Designing a minibinder against a phage ABA sandwich domain-containing protein

The target was a phage ABA sandwich domain-containing protein from Pseudomonadota.

Target sequence: MTDRELLELAAHAAKFRVHGWIGEKFYVINPPNPAAHYDPFSWSPLDDDGDALRLAVKLGVCLETAASIEVGTFTYAGVTEGEYESGVEAWYVTKEAVTITAQEVYGSDPCAATRRAIVRAAAEIARAQAQ

Starting binder sequence: SKEVIAENVVYIHNVLRSKDMDEGVDALVEVYRLSGLSKEEFVSELERRNLLTPRRRRILDKAMEKAQ

Predicted structure:
């Protein structure tokens, strides 16, 4: 799934109206925004901490920081063990008691990983709603 | 029953997220026993509810081996 597809789905989950793309910037409208402020605004939850946090709060997405993420396996003497790195998990439980989970390894940028996990979880919420 | 799983999805998710894998295994064995499901039914319910990541699959596999 491309970043554009993720952002459009996340916007639908947040109940934003998609205005469109102007170059690399994604613009949305937040109804019921006050009438004096119907102008579209640039929305960038993959790049902006505030946009990501507000998205997580609006949707009720839960976050676990410093999660252990399996990135590989190792077999020794017939026993397979997981290999783990620190990361983040964004999660949400639907009204049907089905779990939505997005995991991202921190790598060099834990905040970027966290933003991406939130956006991916939001995108899956939108997909679950369309069903 | 399957209702035990549905009613406790958040708790089961927390058990599966245990930082200490052995504690997670022991807690999941207790959930399995309280569910009254067969091992196959229990695994199927966790899969259906999208509760498993690779790490949680390892916890589940160990719990199913440990359970009688």

All structures and all gains or losses in binding were computed, and none was checked by experiment.

The first trial made the binder changes Arg49→Asn/Arg58→Gly. Arg49 had hydrogen-bonded through its side chain to the backbone of target Glu96 and Ala97, and through its backbone to that of target Thr99. Arg58 had formed a salt bridge with target Glu70. The calculation strongly disfavored the variant and could not place it reliably on the target. Losing two polar anchors at once was a plausible cause, and glycine may also have loosened the fourth helix.

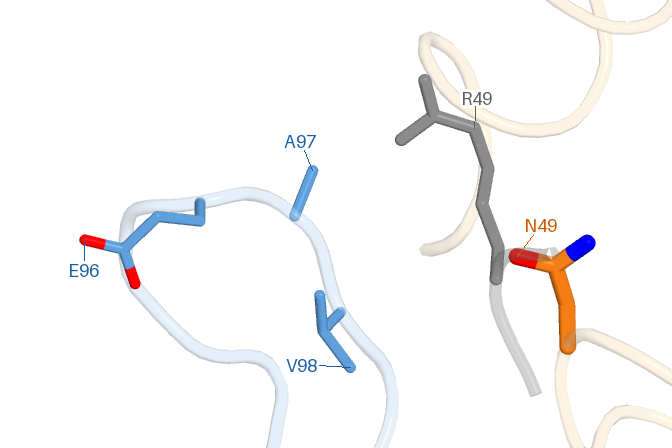
Arg49→Asn beside target Glu96, Ala97 and Val98, with the old side chain in gray, the new one in orange and target residues in blue. These views use one predicted model apiece and draw its polar contacts as dashes; some don't hold up in repeat predictions, and the text doesn't count them.

Trial 2, again from the starting sequence, tested Arg49→Val/Leu51→Met. Arg49 had bonded to the target backbone, and Leu51, in the following loop, had rested on target Thr99. The variant was predicted to bind more weakly. Val49 kept the backbone bond to Thr99 but could not replace the arginine's side-chain bonds, Met51 only grazed Thr99, and binder Lys19 lost its salt bridge to target Glu64. Either change could have been responsible.

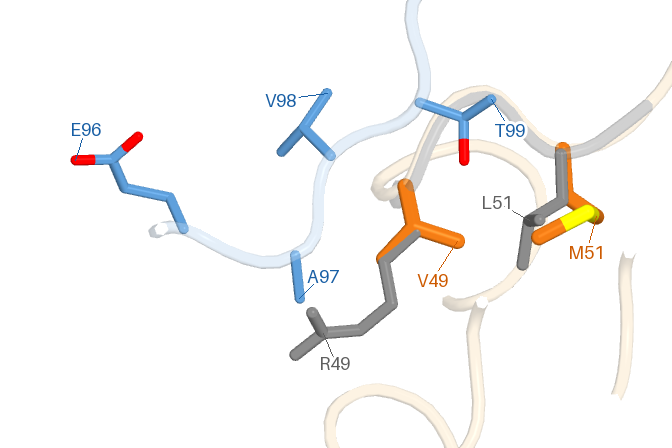
Arg49→Val/Leu51→Met with target Glu96, Ala97, Val98 and Thr99.

Trial 3 introduced Val9→Phe/Thr53→His. Val9, in the first helix, had packed against target Val93 and Ala97, and the loop residue Thr53 against target Gln103. By the model, this variant was much less likely to bind, and no dependable complex emerged. A phenyl ring may have been too large for the space valine filled, although the histidine could also have contributed.

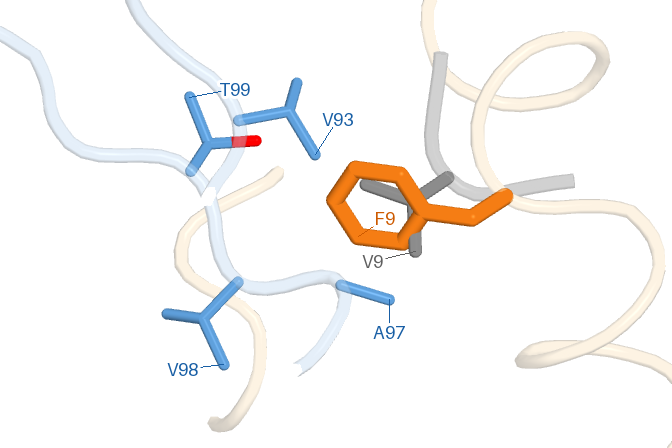
Val9→Phe with target Val93, Ala97, Val98 and Thr99.

Trial 4 combined Ala6→Pro/Arg58→Asp. Ala6 had lightly touched target Ala97, while Arg58 had paired with target Glu70. The result was far inferior by the score, and its binding geometry was uncertain. Both changes had likely costs: proline interrupts the hydrogen bonding of a helix, and aspartate would put a negative charge near a glutamate.

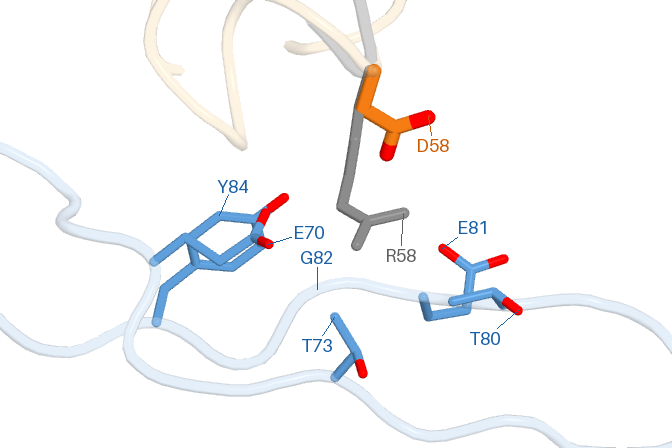
Arg58→Asp, overlaid on the earlier design's pose, near target Glu70, Thr73, Thr80 and Tyr84.

Trial 5 made the single change Ser44→Ala, at a third-helix position with no lasting target contact. Predicted binding was essentially unchanged, and the change was not kept. Ala44 also stayed clear of the target. Binder Lys19 lost its bonds to target Glu64 and Ala66, which suggested that they were worth little.

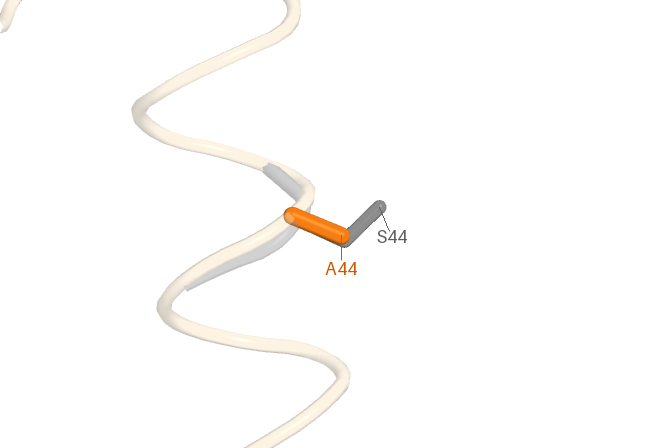
Ser44→Ala, with no target residue near enough to show.

Trial 6 tested Arg56→Ile/Arg58→Ser in the fourth helix, where the arginines had formed salt bridges with target Glu89 and Glu70, respectively. The calculation disfavored the pair. Neither new side chain held a contact with the target. Binder Arg17 picked up a salt bridge to Glu89, but this apparently did not make up for removing two positive charges from an acidic neighborhood.

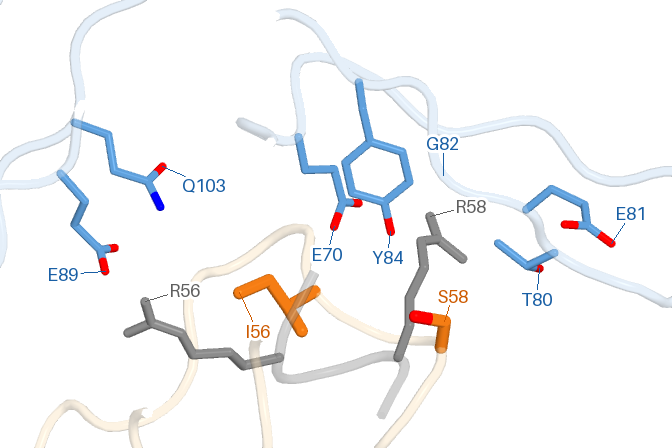
Arg56→Ile/Arg58→Ser with target Glu70, Tyr84, Glu89 and Gln103.

Trial 7 brought together Ser44→Ala/Leu51→Pro. Of the old residues, only Leu51 had steadily touched the target, at Thr99. This variant was predicted to bind more tightly and became the parent sequence for subsequent changes. Pro51 still lay against Thr99, which gained packing from binder His13 and a hydrogen bond from binder Asn50, and the backbone of binder Arg55 bonded to target Glu70. His13 lost its bond to target Glu89, and the Lys19 bonds disappeared again. Since Ser44→Ala alone had been neutral, proline was the likely source of the gain, perhaps by stiffening the loop in a suitable shape.

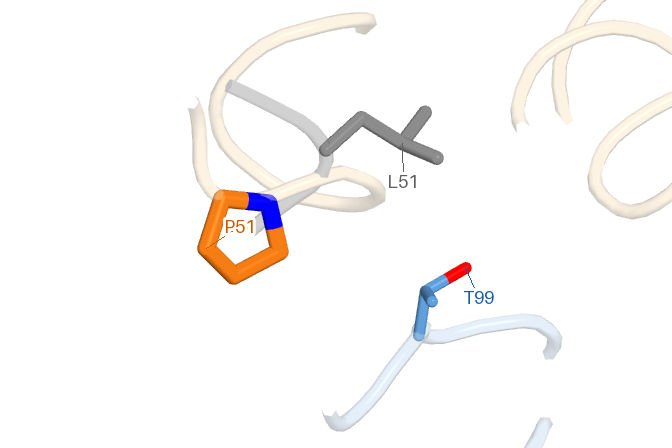
Leu51→Pro beside target Thr99, with the old binder overlaid on the new pose.

Trial 8 applied Val9→Phe/His13→Tyr to this parent sequence. Val9 had contacted target Val93 and Ala97, and His13, one helical turn away, target Trp91 and Thr99. The variant was strongly disfavored, with no trustworthy placement on the target. Two larger rings on one helix face may have kept it from settling against the target's strands.

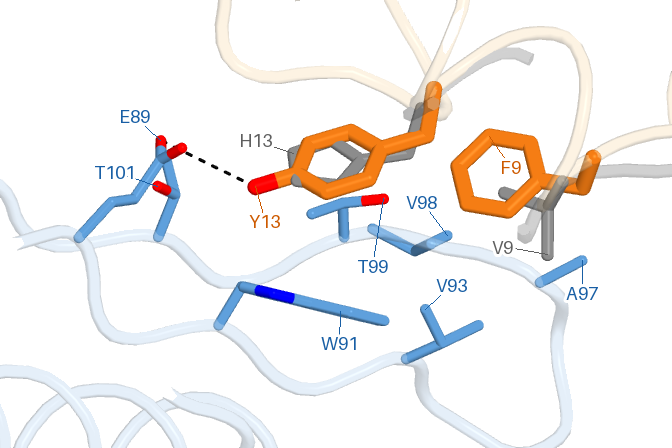
Val9→Phe/His13→Tyr with target Glu89, Trp91, Val93, Ala97 and Thr99.

Trial 9 examined Val9→Ile/Asn14→Leu. Val9 had sat against target Val93 and Ala97, and Asn14 had just brushed target Trp91. Predicted binding was much weaker. Ile9 packed only against Ala97, and Leu14 remained marginal to Trp91. Binder Asn50 and Arg55 lost their hydrogen bonds to the target, although His13 regained its own. The binder seemed to have shifted, but this trial could not show which change was responsible.

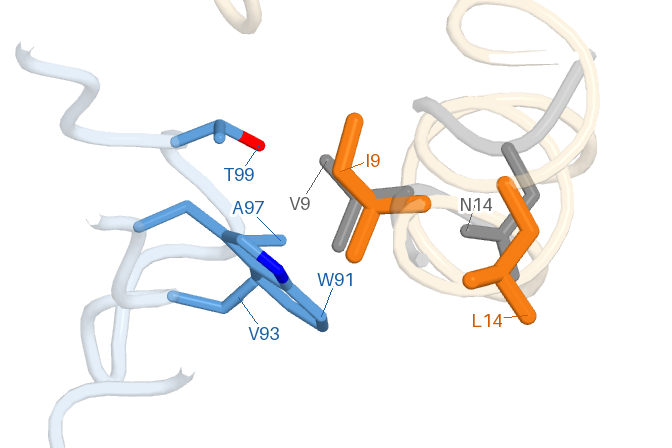
Val9→Ile/Asn14→Leu with target Trp91, Val93, Ala97 and Thr99.

Trial 10 made Gly24→Ala/Lys39→Arg, in the second and third helices, where neither residue had held a target contact. The variant was superior by the score and became the parent sequence. The new residues also lay off the interface, but binder His13 bonded to target Glu89 and binder Arg55 packed against target Glu70. The benefit was presumably indirect; alanine favors a helix more than glycine does and may have steadied the fold.

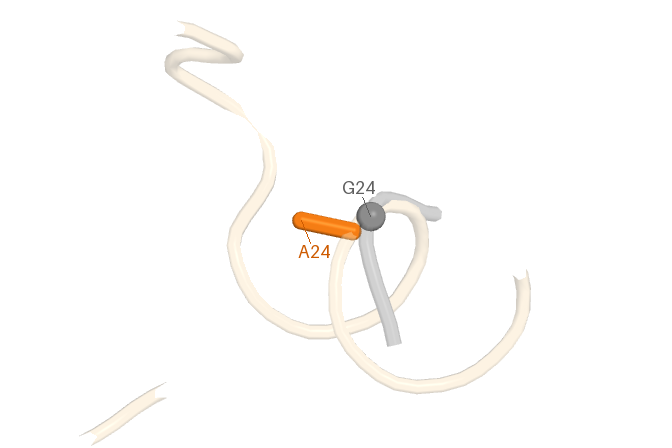
Gly24→Ala, with no target residue within drawing range.

Trial 11 tested Pro54→Ile at the start of the fourth helix, where proline had made only glancing contact with target Glu70. By the model, the variant was less likely to bind. Ile54 packed against Glu70 and binder Val10 against target Val93, so the contacts did not explain the loss. Proline may have helped to define the turn into the helix.

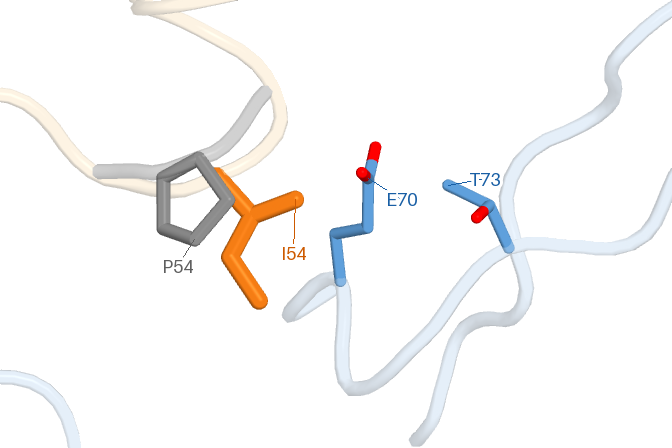
Pro54→Ile with target Glu70 and Thr73.

In trial 12, Arg56→Thr replaced a salt-bridge partner of target Glu89. The variant was predicted to bind more weakly. Thr56 made no lasting contact, and binder Arg17 switched from target Glu64 to Glu89, while binder His13 and Arg55 each lost some packing. As in trial 6, borrowing Arg17 appeared to be a poor substitute for a long, positive side chain at position 56.

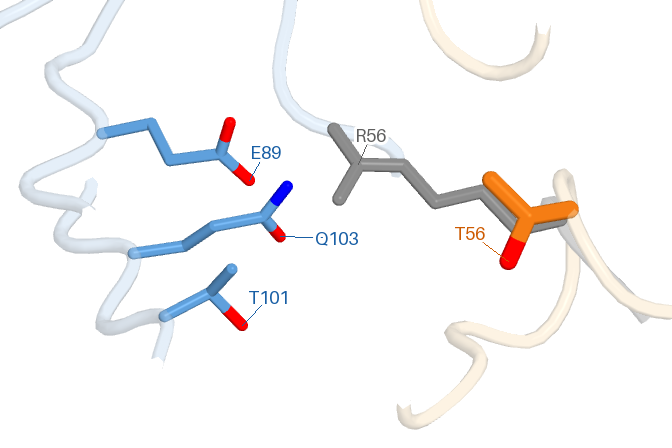
Arg56→Thr with target Glu89, Thr101 and Gln103.

Trial 13 made Arg39→Ala, at a position away from the target. The calculation showed no clear preference, and the parent sequence kept Arg39. Alanine formed no contacts either. Because the arginine was dispensable, the gain in trial 10 more probably came from Ala24.

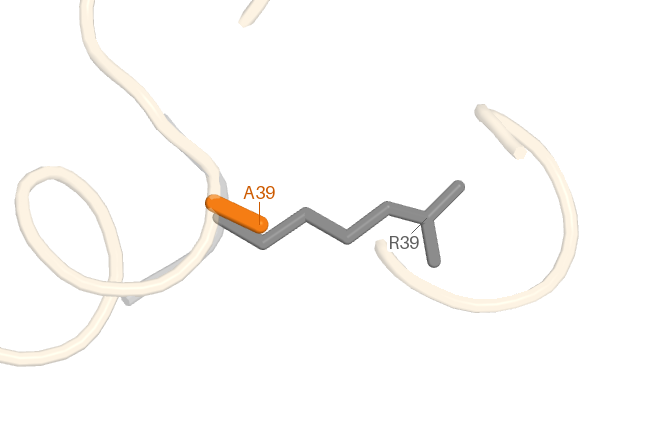
Arg39→Ala, with no target residue close enough to appear.

Trial 14 introduced Arg55→Tyr. Arg55 had packed against target Glu70 and Tyr84, hydrogen-bonding to the former through its backbone and to the latter through its side chain. The variant was inferior by the score. Tyr55 retained only the backbone bond, and binder His13 lost its bond to target Glu89. A rigid ring apparently could not reproduce arginine's combination of flexible stem and hydrogen-bonding tip.

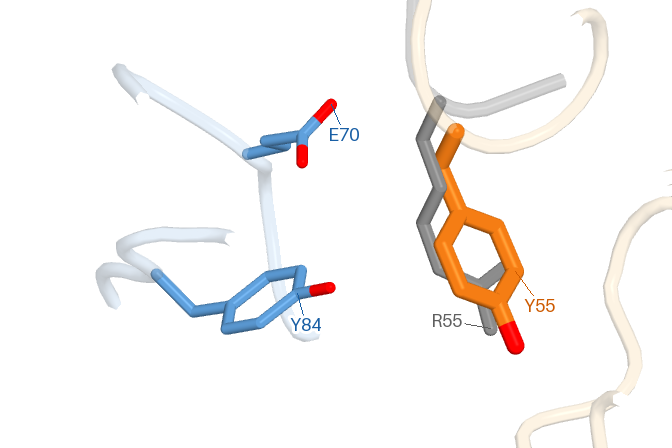
Arg55→Tyr with target Glu70 and Tyr84.

Trial 15 tested Val9→Ile alone. In the current parent sequence, Val9 had packed only against target Ala97. The calculation favored the change, and it was carried forward. Ile9 reached both Val93 and Ala97, while binder Asn50 traded its hydrogen bond with target Thr99 for packing and binder Arg49 lost one of its bonds to that residue. One extra carbon probably filled the hydrophobic patch better. This cast suspicion on Asn14→Leu in trial 9, although the parent sequence had since changed.

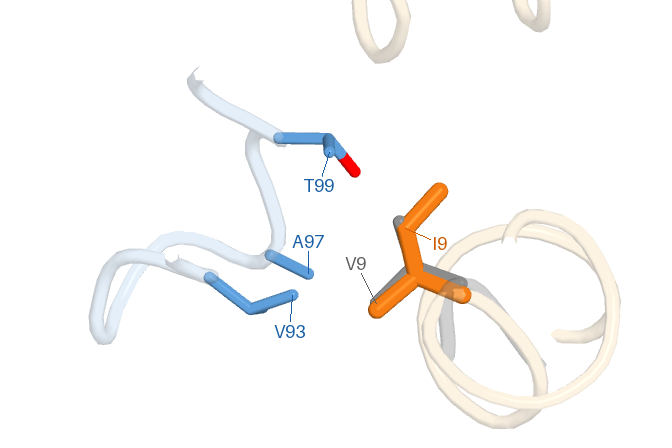
Val9→Ile with target Val93, Ala97 and Thr99.

Trial 16 made His13→Tyr, where histidine had lain against target Trp91 and Thr99. The variant was predicted to bind much more weakly. Tyr13 kept both contacts and added a hydrogen bond to target Glu89, so its own contacts did not account for the result. Binder Ile9, however, lost touch with target Val93, hinting that the longer ring had displaced the helix.

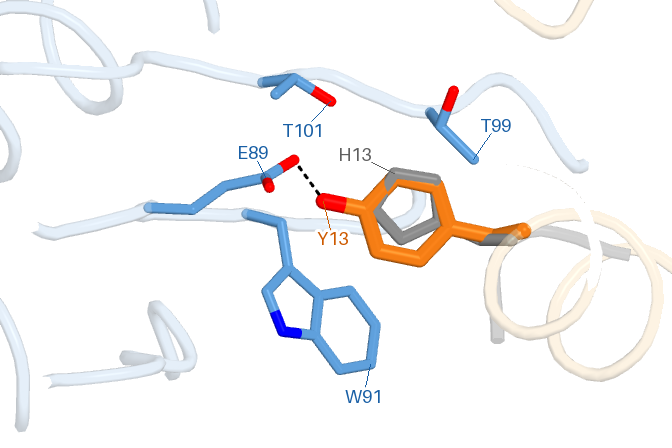
His13→Tyr with target Glu89, Trp91, Thr99 and Thr101.

Trial 17 combined Ala6→Ile/Arg56→Tyr. Ala6 had scarcely reached target Ala97, and Arg56 had paired with target Glu89. By the model, binding became far less likely. Ile6 packed against Ala97, but Tyr56 only skimmed target Glu89 and Gln103. Loss of the salt bridge fitted the earlier results at position 56, and the bulk of either new residue may have added to the cost.

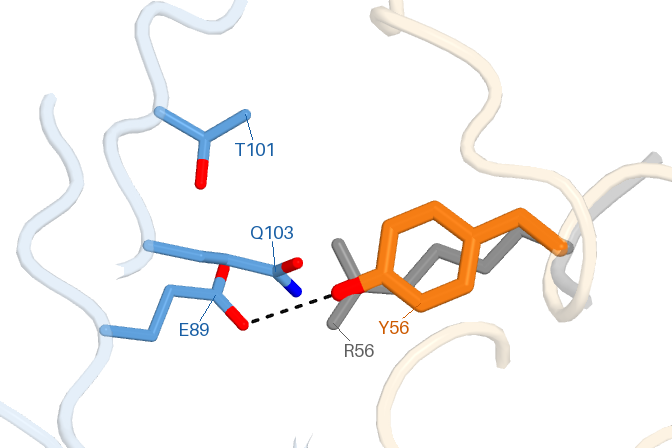
Arg56→Tyr with target Glu89, Thr101 and Gln103.

Trial 18 tested Ile9→Val/Arg49→Ile. Ile9 had covered target Val93 and Ala97, and Arg49 had bonded to the backbone of target Glu96, Ala97 and Thr99. The variant was far inferior by the score. Val9 touched the same two residues, and Ile49 bonded to Thr99 through its backbone, but the bonds to Glu96 and Ala97 were gone. Their loss, also seen in trial 2, probably compounded the return to valine.

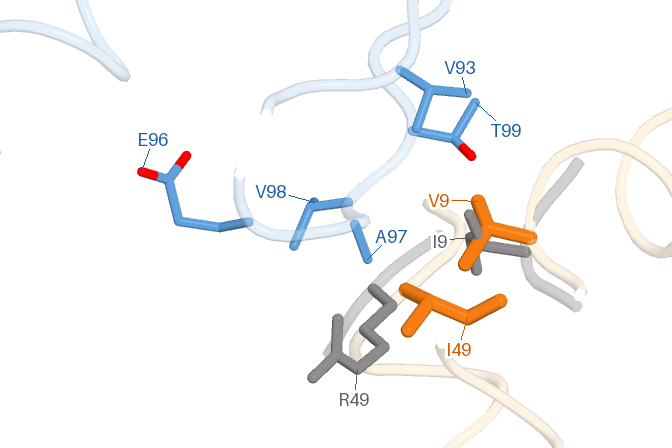
Ile9→Val/Arg49→Ile with target Val93, Glu96, Ala97, Val98 and Thr99.

Trial 19 made Ile9→Phe/Lys19→Ser. Ile9 had packed against target Val93 and Ala97, while the loop residue Lys19 had only a faint contact with target Ser68. The calculation strongly disfavored the variant and gave no reliable bound arrangement. Since the Lys19 bonds had seemed expendable, crowding by phenylalanine was the likelier cause.

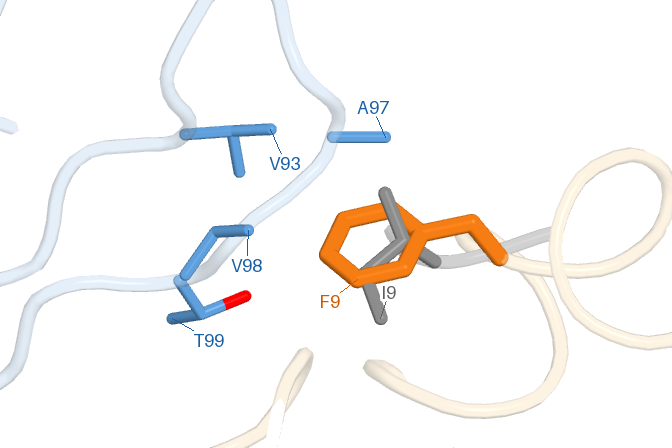
Ile9→Phe with target Val93, Ala97, Val98 and Thr99.

The best design was that of trial 15, which carried Val9→Ile/Gly24→Ala/Lys39→Arg/Ser44→Ala/Leu51→Pro. It was predicted to bind much more tightly than the starting binder, and its interface was modelled with confidence.

Final binder sequence: SKEVIAENIVYIHNVLRSKDMDEAVDALVEVYRLSGLSREEFVAELERRNPLTPRRRRILDKAMEKAQ

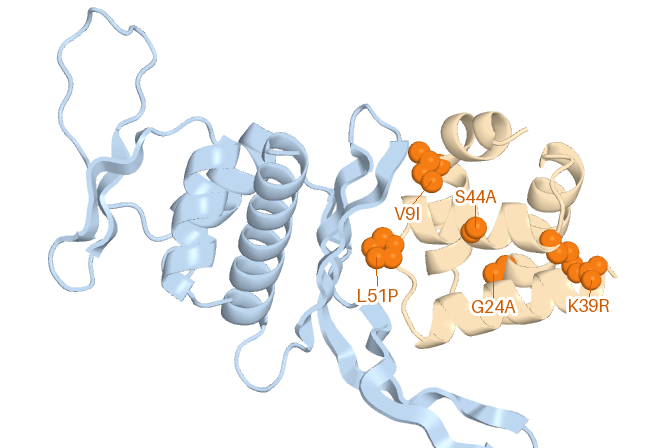
The whole final complex, with the target in pale blue, the binder in pale orange and side chains that differ from the start as orange spheres.

Taken together, the predictions favored a closely fitted first helix supported by arginines. At binder position 9, isoleucine suited target Val93 and Ala97 better than valine, whereas every variant with phenylalanine fared very poorly, though each carried a second change. At position 13, histidine was much preferred to tyrosine against target Trp91 and Thr99.

Among the binder's arginines, Arg49 bonded to the target backbone at Glu96 and Ala97, Arg55 engaged target Glu70 and Tyr84, and Arg17, Arg56 and Arg58 paired with target Glu64, Glu89 and Glu70, respectively. Single changes supported keeping Arg55 and Arg56. The evidence for Arg49 and Arg58 came only from paired changes, and Arg17 was never varied.

The predictions also favored residues likely to steady the binder's shape: proline at 51 and 54, and probably alanine at 24. They argued against larger aromatic rings on the first helix's contact face and against neutral or acidic replacements for the interface arginines, and less certainly against proline at 6 and leucine at 14. Added contacts alone were a poor guide, since Ile54 and Tyr13 each gained one and still weakened predicted binding.